Student: The target is an anti-sigma factor antagonist from Streptosporangiaceae.

Target sequence: MAELHISTEPITSDAGDGGSSGSLGVVTVRGTLDFITHEAASELFDKAFAQYGPHLVMDLLGLDFLDSRATGLLVSCWKRALDEGGWLALVAVEKGAARALWITGLASHVPVFPTVEAALAAAPPRAPQ

Starting minibinder: HEEEFDEEEEEELKEIIEFLKEFIEYLKELLKKADPEDPKTMEWLKKLLENAAEQLEIFMEEFEEFIRRFRRQ

Predicted structure:
Amino acid sequence: MAELHISTEPITSDAGDGGSSGSLGVVTVRGTLDFITHEAASELFDKAFAQYGPHLVMDLLGLDFLDSRATGLLVSCWKRALDEGGWLALVAVEKGAARALWITGLASHVPVFPTVEAALAAAPPRAPQ
Amino acid sequence: HEEEFDEEEEEELKEIIEFLKEFIEYLKELLKKADPEDPKTMEWLKKLLENAAEQLEIFMEEFEEFIRRFRRQ
């Protein structure tokens, strides 16, 4: 049985605004993201977008496997972030389970960072300016 | 010392090629479903598709070179 674990945590400590809405979310993905699990993943990604708006960091370092259709799901997520005026970055390394990002050339079109900390440092301001 | 047949390299190239073919099909499906009145999405998907097709060509050429080196000898 393919297993997928997704959790989302807010990054709001420096803002101190007291609200949870409009925070940047860090979505941690572990296990297998493939054709079997991708529908469940899509629903959880939709929930993350609804909760944090279009400002997400997707941490893929814990992936064990990523197939071609699930890679397309990530494309759809990035497109949604752009359409909603937000920002989406991926955390992955080329030698890991998410090497598809480099094989497909997606790493040239989507922000990819080697650590969550690097992605957070690059995140744009989330309040309207 | 002769080159050893590398089952991992052959299998890796096959997997990459199949991955790219499937990803390209998914992008074509996204392109078919894209709103024709959203030229930004259409252009973006076409760029991704073009890039994936270029990657597929690169890896197919690498696979052919691998076969020429190890299976025709």

Tutor: Every structure and outcome here is a model's prediction rather than an experimental result.

Student: Would the F19L variant bind better or worse than the starting design?

Tutor: Worse, by prediction. F19, on the binder's first helix, rests against target D67, S68, A100 and T104. With leucine, no reliable pose emerges, suggesting that the smaller side chain cannot cover this patch as the ring does.

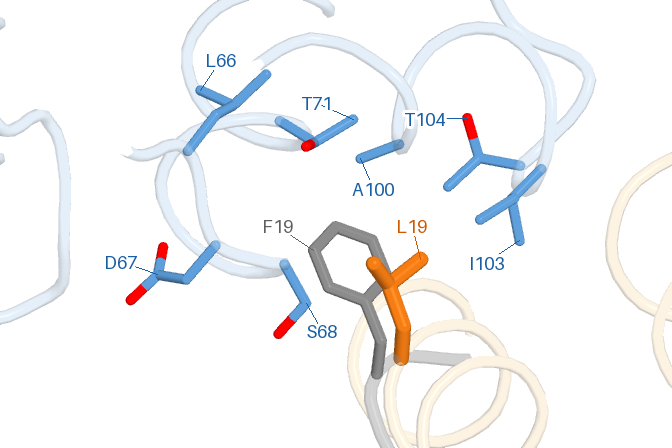
F19L near target D67, S68, A100 and T104, with the old side chain gray, the new one orange and target residues blue. The close-ups each come from a single predicted structure, whose polar contacts are dashed; the discussion ignores those that don't recur across predictions.

Student: Can F23L/L30A be regarded as beneficial?

Tutor: No, it is predicted to be highly detrimental. Binder F23 lies against target T71, G72, V75, T104 and L106, while binder L30 only grazes G72, V75 and S76. The placement becomes uncertain, perhaps because both substitutions remove hydrophobic bulk.

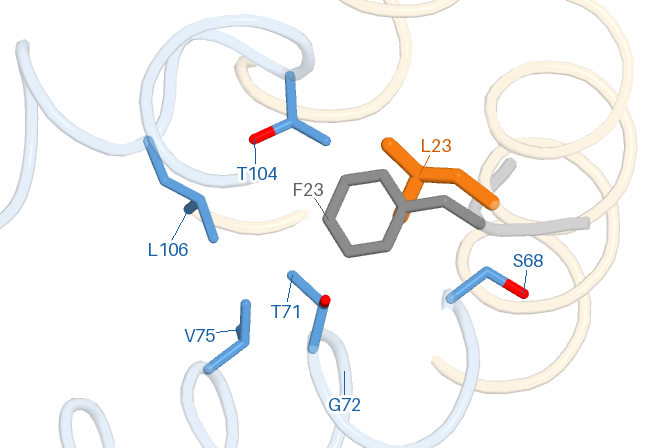
F23L, laid onto the earlier design's pose, near target T71, V75 and T104.

Student: Is binding preserved in E12F/E22Y?

Tutor: No, predicted binding is reduced. On the first helix, E12 forms a salt bridge with target R99, and E22 hydrogen-bonds to target S68. The rings remove both negative charges and yield no dependable pose, though either substitution could be responsible.

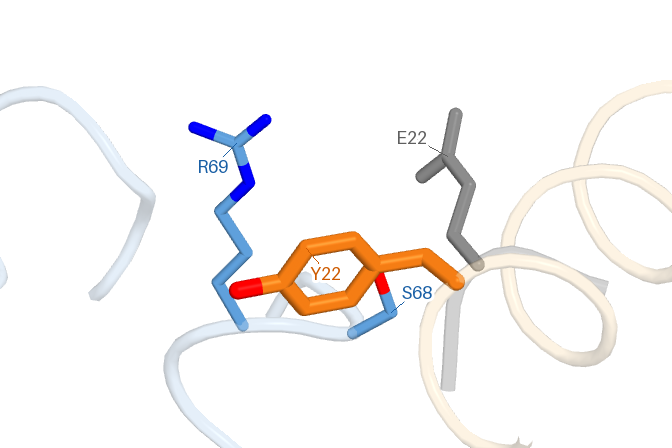
E22Y beside target S68 and R69.

Student: Does L20I/A52R hold the target more tightly?

Tutor: Seemingly not; its modelled grip loosens greatly. Binder L20 sits on target I103 and T104, and A52, on the second helix, just reaches T104. A bulky, charged arginine may not fit there, but the pose is too uncertain to tell.

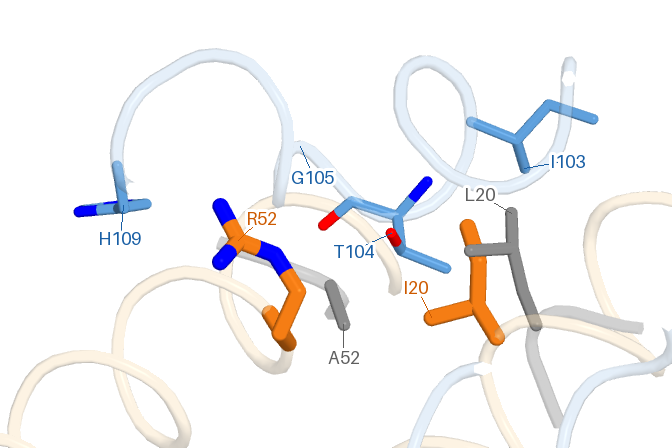
A52R and L20I near target I103, T104 and G105.

Student: Would L20G/N51D bind better or worse?

Tutor: Worse, in the model, with no trustworthy pose. Glycine removes the side chain that meets target I103 and T104. Binder N51 hydrogen-bonds to the target backbone at T104 and G105, and aspartate lacks its donor group. Either loss could matter.

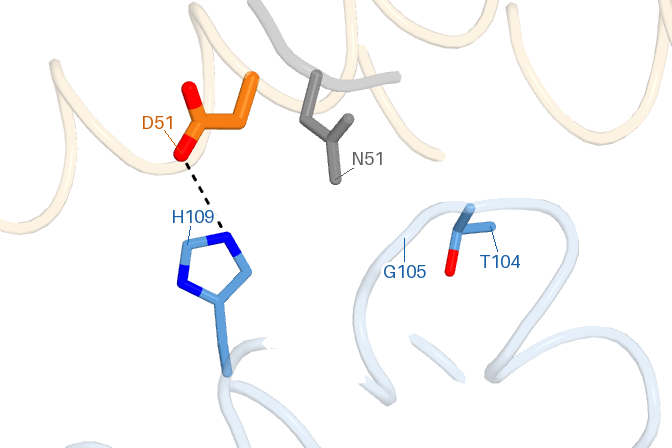
N51D near target T104, G105 and H109.

Student: Is L20E/L48F beneficial?

Tutor: No, it is computed to be very detrimental, and the complex is poorly defined. Glutamate brings charge to the nonpolar contact with target I103. Phenylalanine may also crowd the spot where L48, on the binder's second helix, meets target L106 and H109.

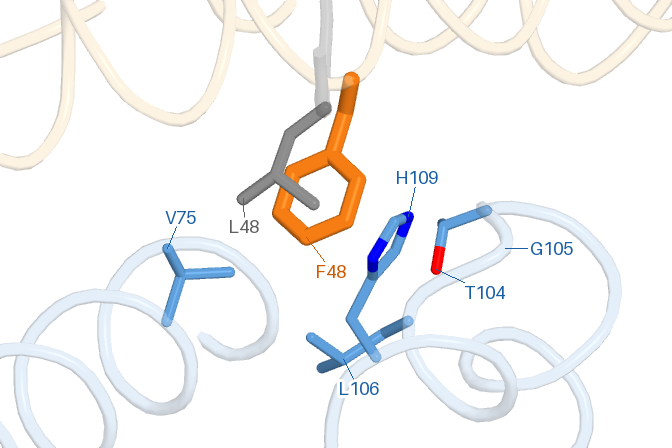
L48F near target L106 and H109.

Student: Does F19I/E22D preserve binding?

Tutor: No, expected binding falls, and no clear pose remains. The binder again gives up its ring beside target A100 and T104, while the shorter aspartate may fail to reach target S68. Their separate effects are unknown.

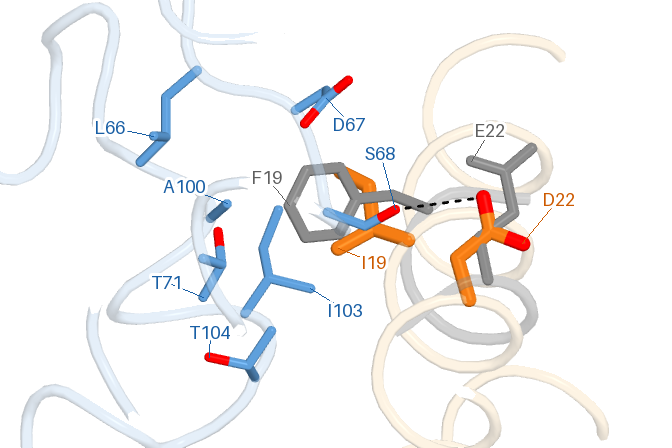
F19I and E22D near target D67, S68, A100 and T104.

Student: Does Q55K hold on more tightly?

Tutor: Seemingly yes, by prediction, so it becomes the parent, the design we build on. On the second helix, glutamine and lysine alike only brush target W102, I103, T104 and G105, so the contacts don't explain the gain.

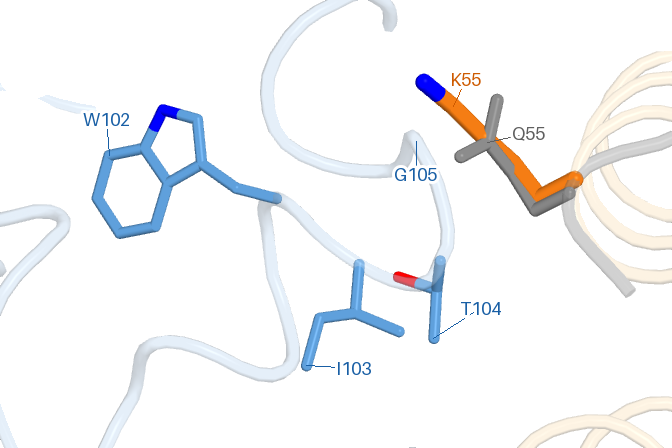
Q55K beside target W102, I103, T104 and G105.

Student: Would L20V bind better or worse than this parent?

Tutor: Neither; predicted binding is about the same, so L20 stays. Valine keeps target I103 but loses T104. Binder L48 gains target V75 and binder F59 gains I103, while binder F23 loses target L106. Tolerance of valine hints that A52R was the larger problem in L20I/A52R.

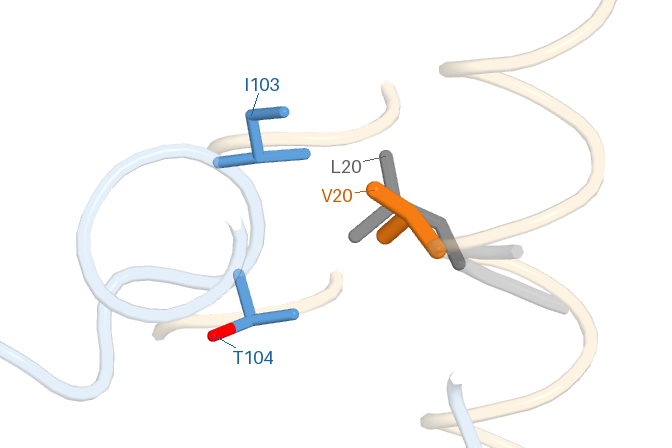
L20V beside target I103 and T104.

Student: Can T41G be regarded as beneficial?

Tutor: Yes, it is predicted to be beneficial, and it is carried forward. T41, on the second helix, leans on target K79, which glycine hardly reaches. Instead, binder D38, in the loop, forms a salt bridge with K79, and binder L45 also contacts that lysine. Removing threonine may make room for these partners. Binder Y26 gains target R69 too.

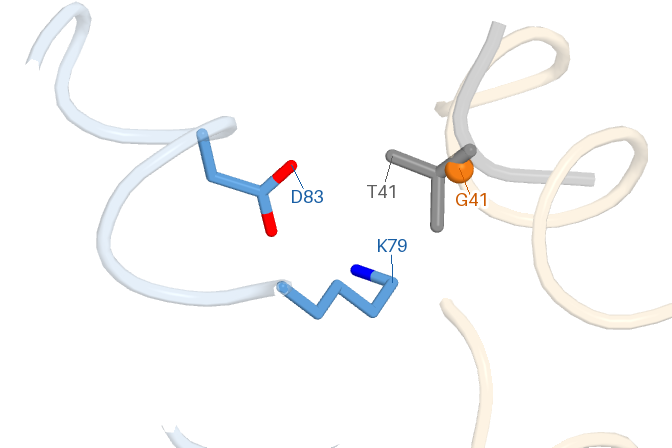
T41G near target K79 and D83.

Student: Is binding preserved in Y26V/N51T?

Tutor: Preserved and improved, in the model, so both join the parent. Binder Y26 lies against target R69 and G72, which valine only skims. Binder T51 trades asparagine's backbone hydrogen bonds for one to target H109, and nestles against G105 and H109. Binder W44 gains H109, while F23 loses target G72 and L106. The new hydrogen bond may help, but neither substitution is tested alone.

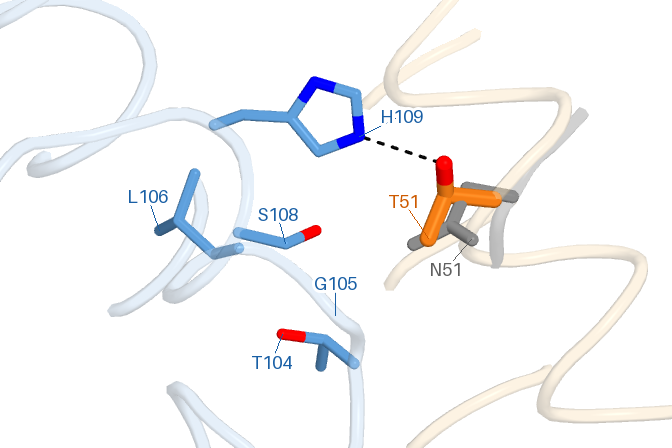
N51T near target T104, G105 and H109.

Student: Does L27F grip more tightly?

Tutor: Seemingly not; its predicted grip is far looser. L27, on the first helix, meets target V75, and phenylalanine leaves no credible pose. The ring is probably too large for that space.

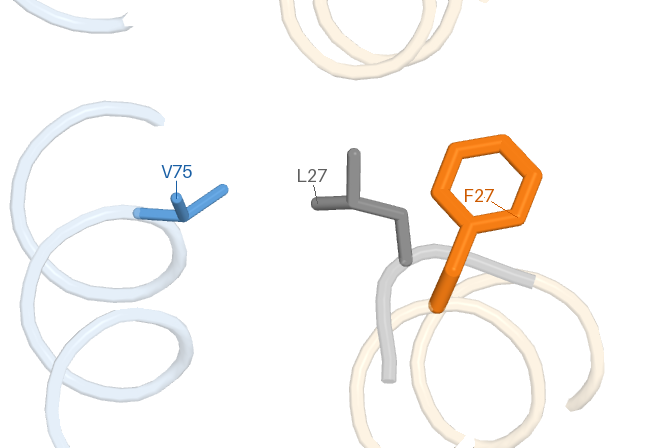
L27F, laid onto the earlier design's pose, beside target V75.

Student: Would F19Q/K55N bind better or worse?

Tutor: Worse, as modelled. Binder Q19 hydrogen-bonds to the backbone of target S68, replacing the ring's broad contact. Binder N55 bonds to the backbone of target I103, whereas the parent's K55 by now lies against I103 and G105. Together, these polar contacts seem a poor exchange for packing.

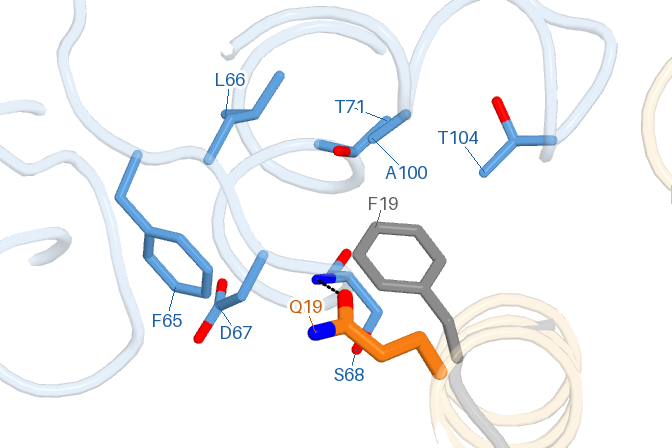
F19Q near target D67, S68, A100 and T104.

Student: Is E29D/W44F beneficial?

Tutor: No, it is predicted to be inconsequential, and the parent stays. On the first helix, D29 loses E29's salt bridge to target R69. On the second, F44 keeps tryptophan's contacts with target V75, W78, K79 and V110 but drops L82, L106 and H109. Binder K40 picks up L82. The lost contacts appear dispensable or compensated.

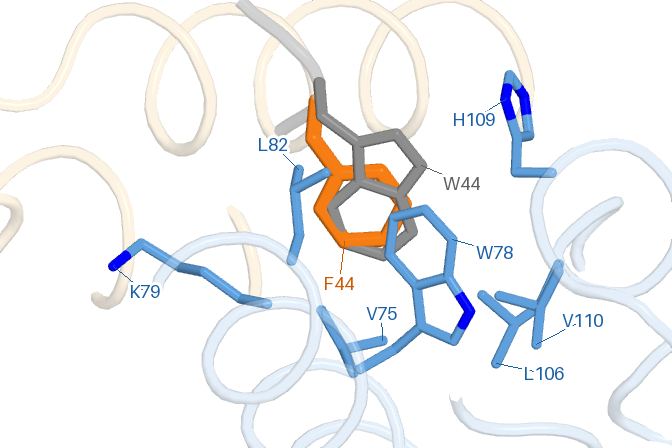
W44F near target V75, W78, K79 and V110.

Student: Is binding preserved in A34F/L45V?

Tutor: No, computed binding is greatly reduced, with no settled pose. A34, in the binder's loop, has no lasting target contact, while binder L45 rests on target K79. Valine may fall short of that lysine, or phenylalanine may disturb the loop.

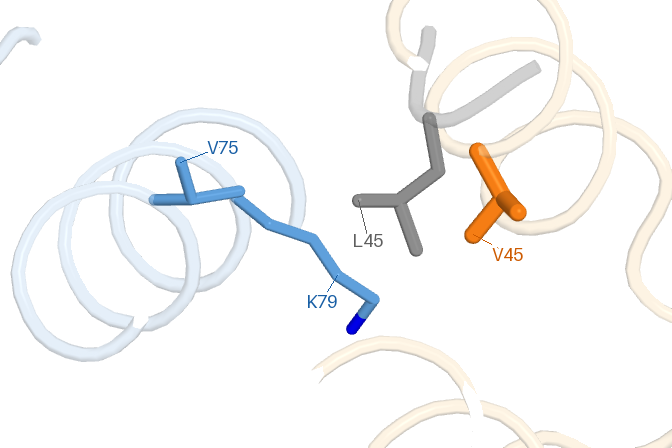
L45V near target V75 and K79.

Student: Does K47Y hold on more tightly?

Tutor: Seemingly not; its modelled grip stays similar, and K47 remains. Either side chain, on the second helix, only grazes target H109, suggesting a peripheral position. Binder F23 regains target L106, while binder W44 loses H109.

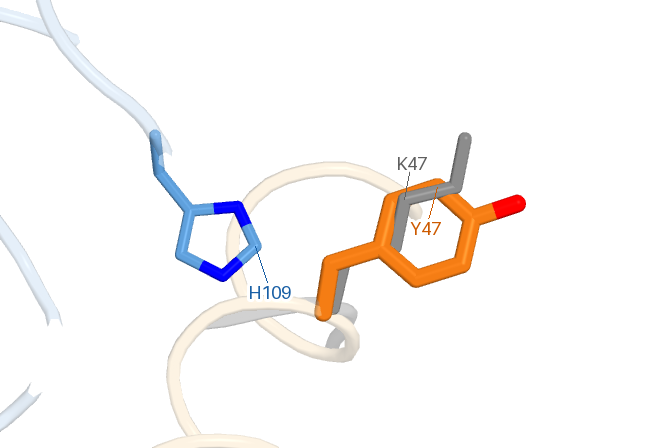
K47Y beside target H109.

Student: Would F23Y/W44L bind better or worse?

Tutor: Better, by prediction, and both are kept. Binder Y23 retains phenylalanine's contacts with target T71, V75 and T104. Binder L44 keeps only target W78 from tryptophan's broad footprint, and binder L48 now reaches W78 too. The smaller residue may let the helix settle differently, but neither substitution can be credited alone.

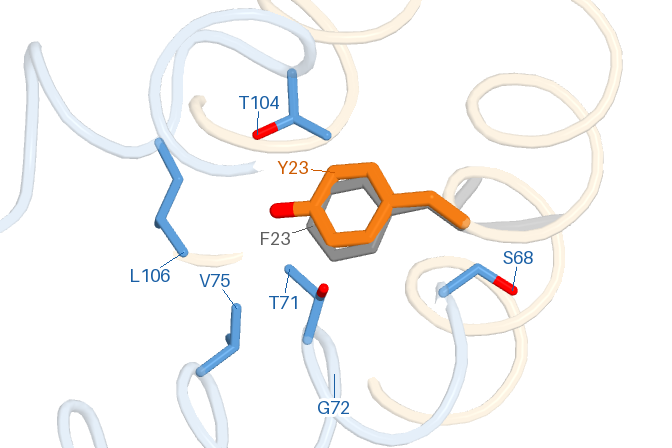
F23Y near target T71, V75 and T104.

Student: Which design is best overall?

Tutor: That last variant, carrying F23Y/Y26V/T41G/W44L/N51T/Q55K. It has a confidently modelled interface and is predicted to bind far better than the start.

Its sequence is: HEEEFDEEEEEELKEIIEFLKEYIEVLKELLKKADPEDPKGMELLKKLLETAAEKLEIFMEEFEEFIRRFRRQ

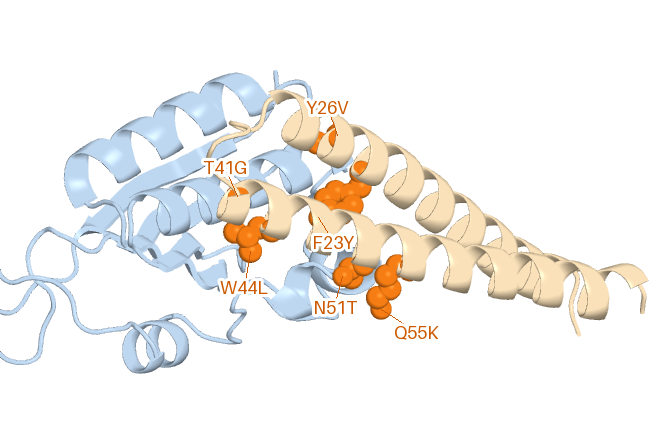
The final complex, with the target pale blue, the binder pale orange and side chains that differ from the start as orange spheres.

Student: What does this target want from a binder?

Tutor: The predictions favor a largely hydrophobic face on both helices. On the first, that means phenylalanine at 19 against target A100 and T104, an aromatic ring at 23 against T71, V75 and T104, and aliphatic residues at 16 and 20 against I103. Leucine suits binder position 27, beside target V75.

On the second helix, the best design has leucines at 44, 45 and 48, covering target V75, W78, K79, L106 and H109, with threonine at 51 bonding to H109. Glycine is favored at binder 41 and lysine at 55. Around this face, binder E12, E22, E29 and D38 pair with target R99, S68, R69 and K79, respectively.

The predictions argue most directly against leucine at binder 19 and phenylalanine at 27. With less certainty, since these substitutions come in pairs, they also disfavor losing the ring at 23, glycine or charge at 20, extra bulk at 48 or 52, shortening L45, and replacing the glutamates at 12 and 22.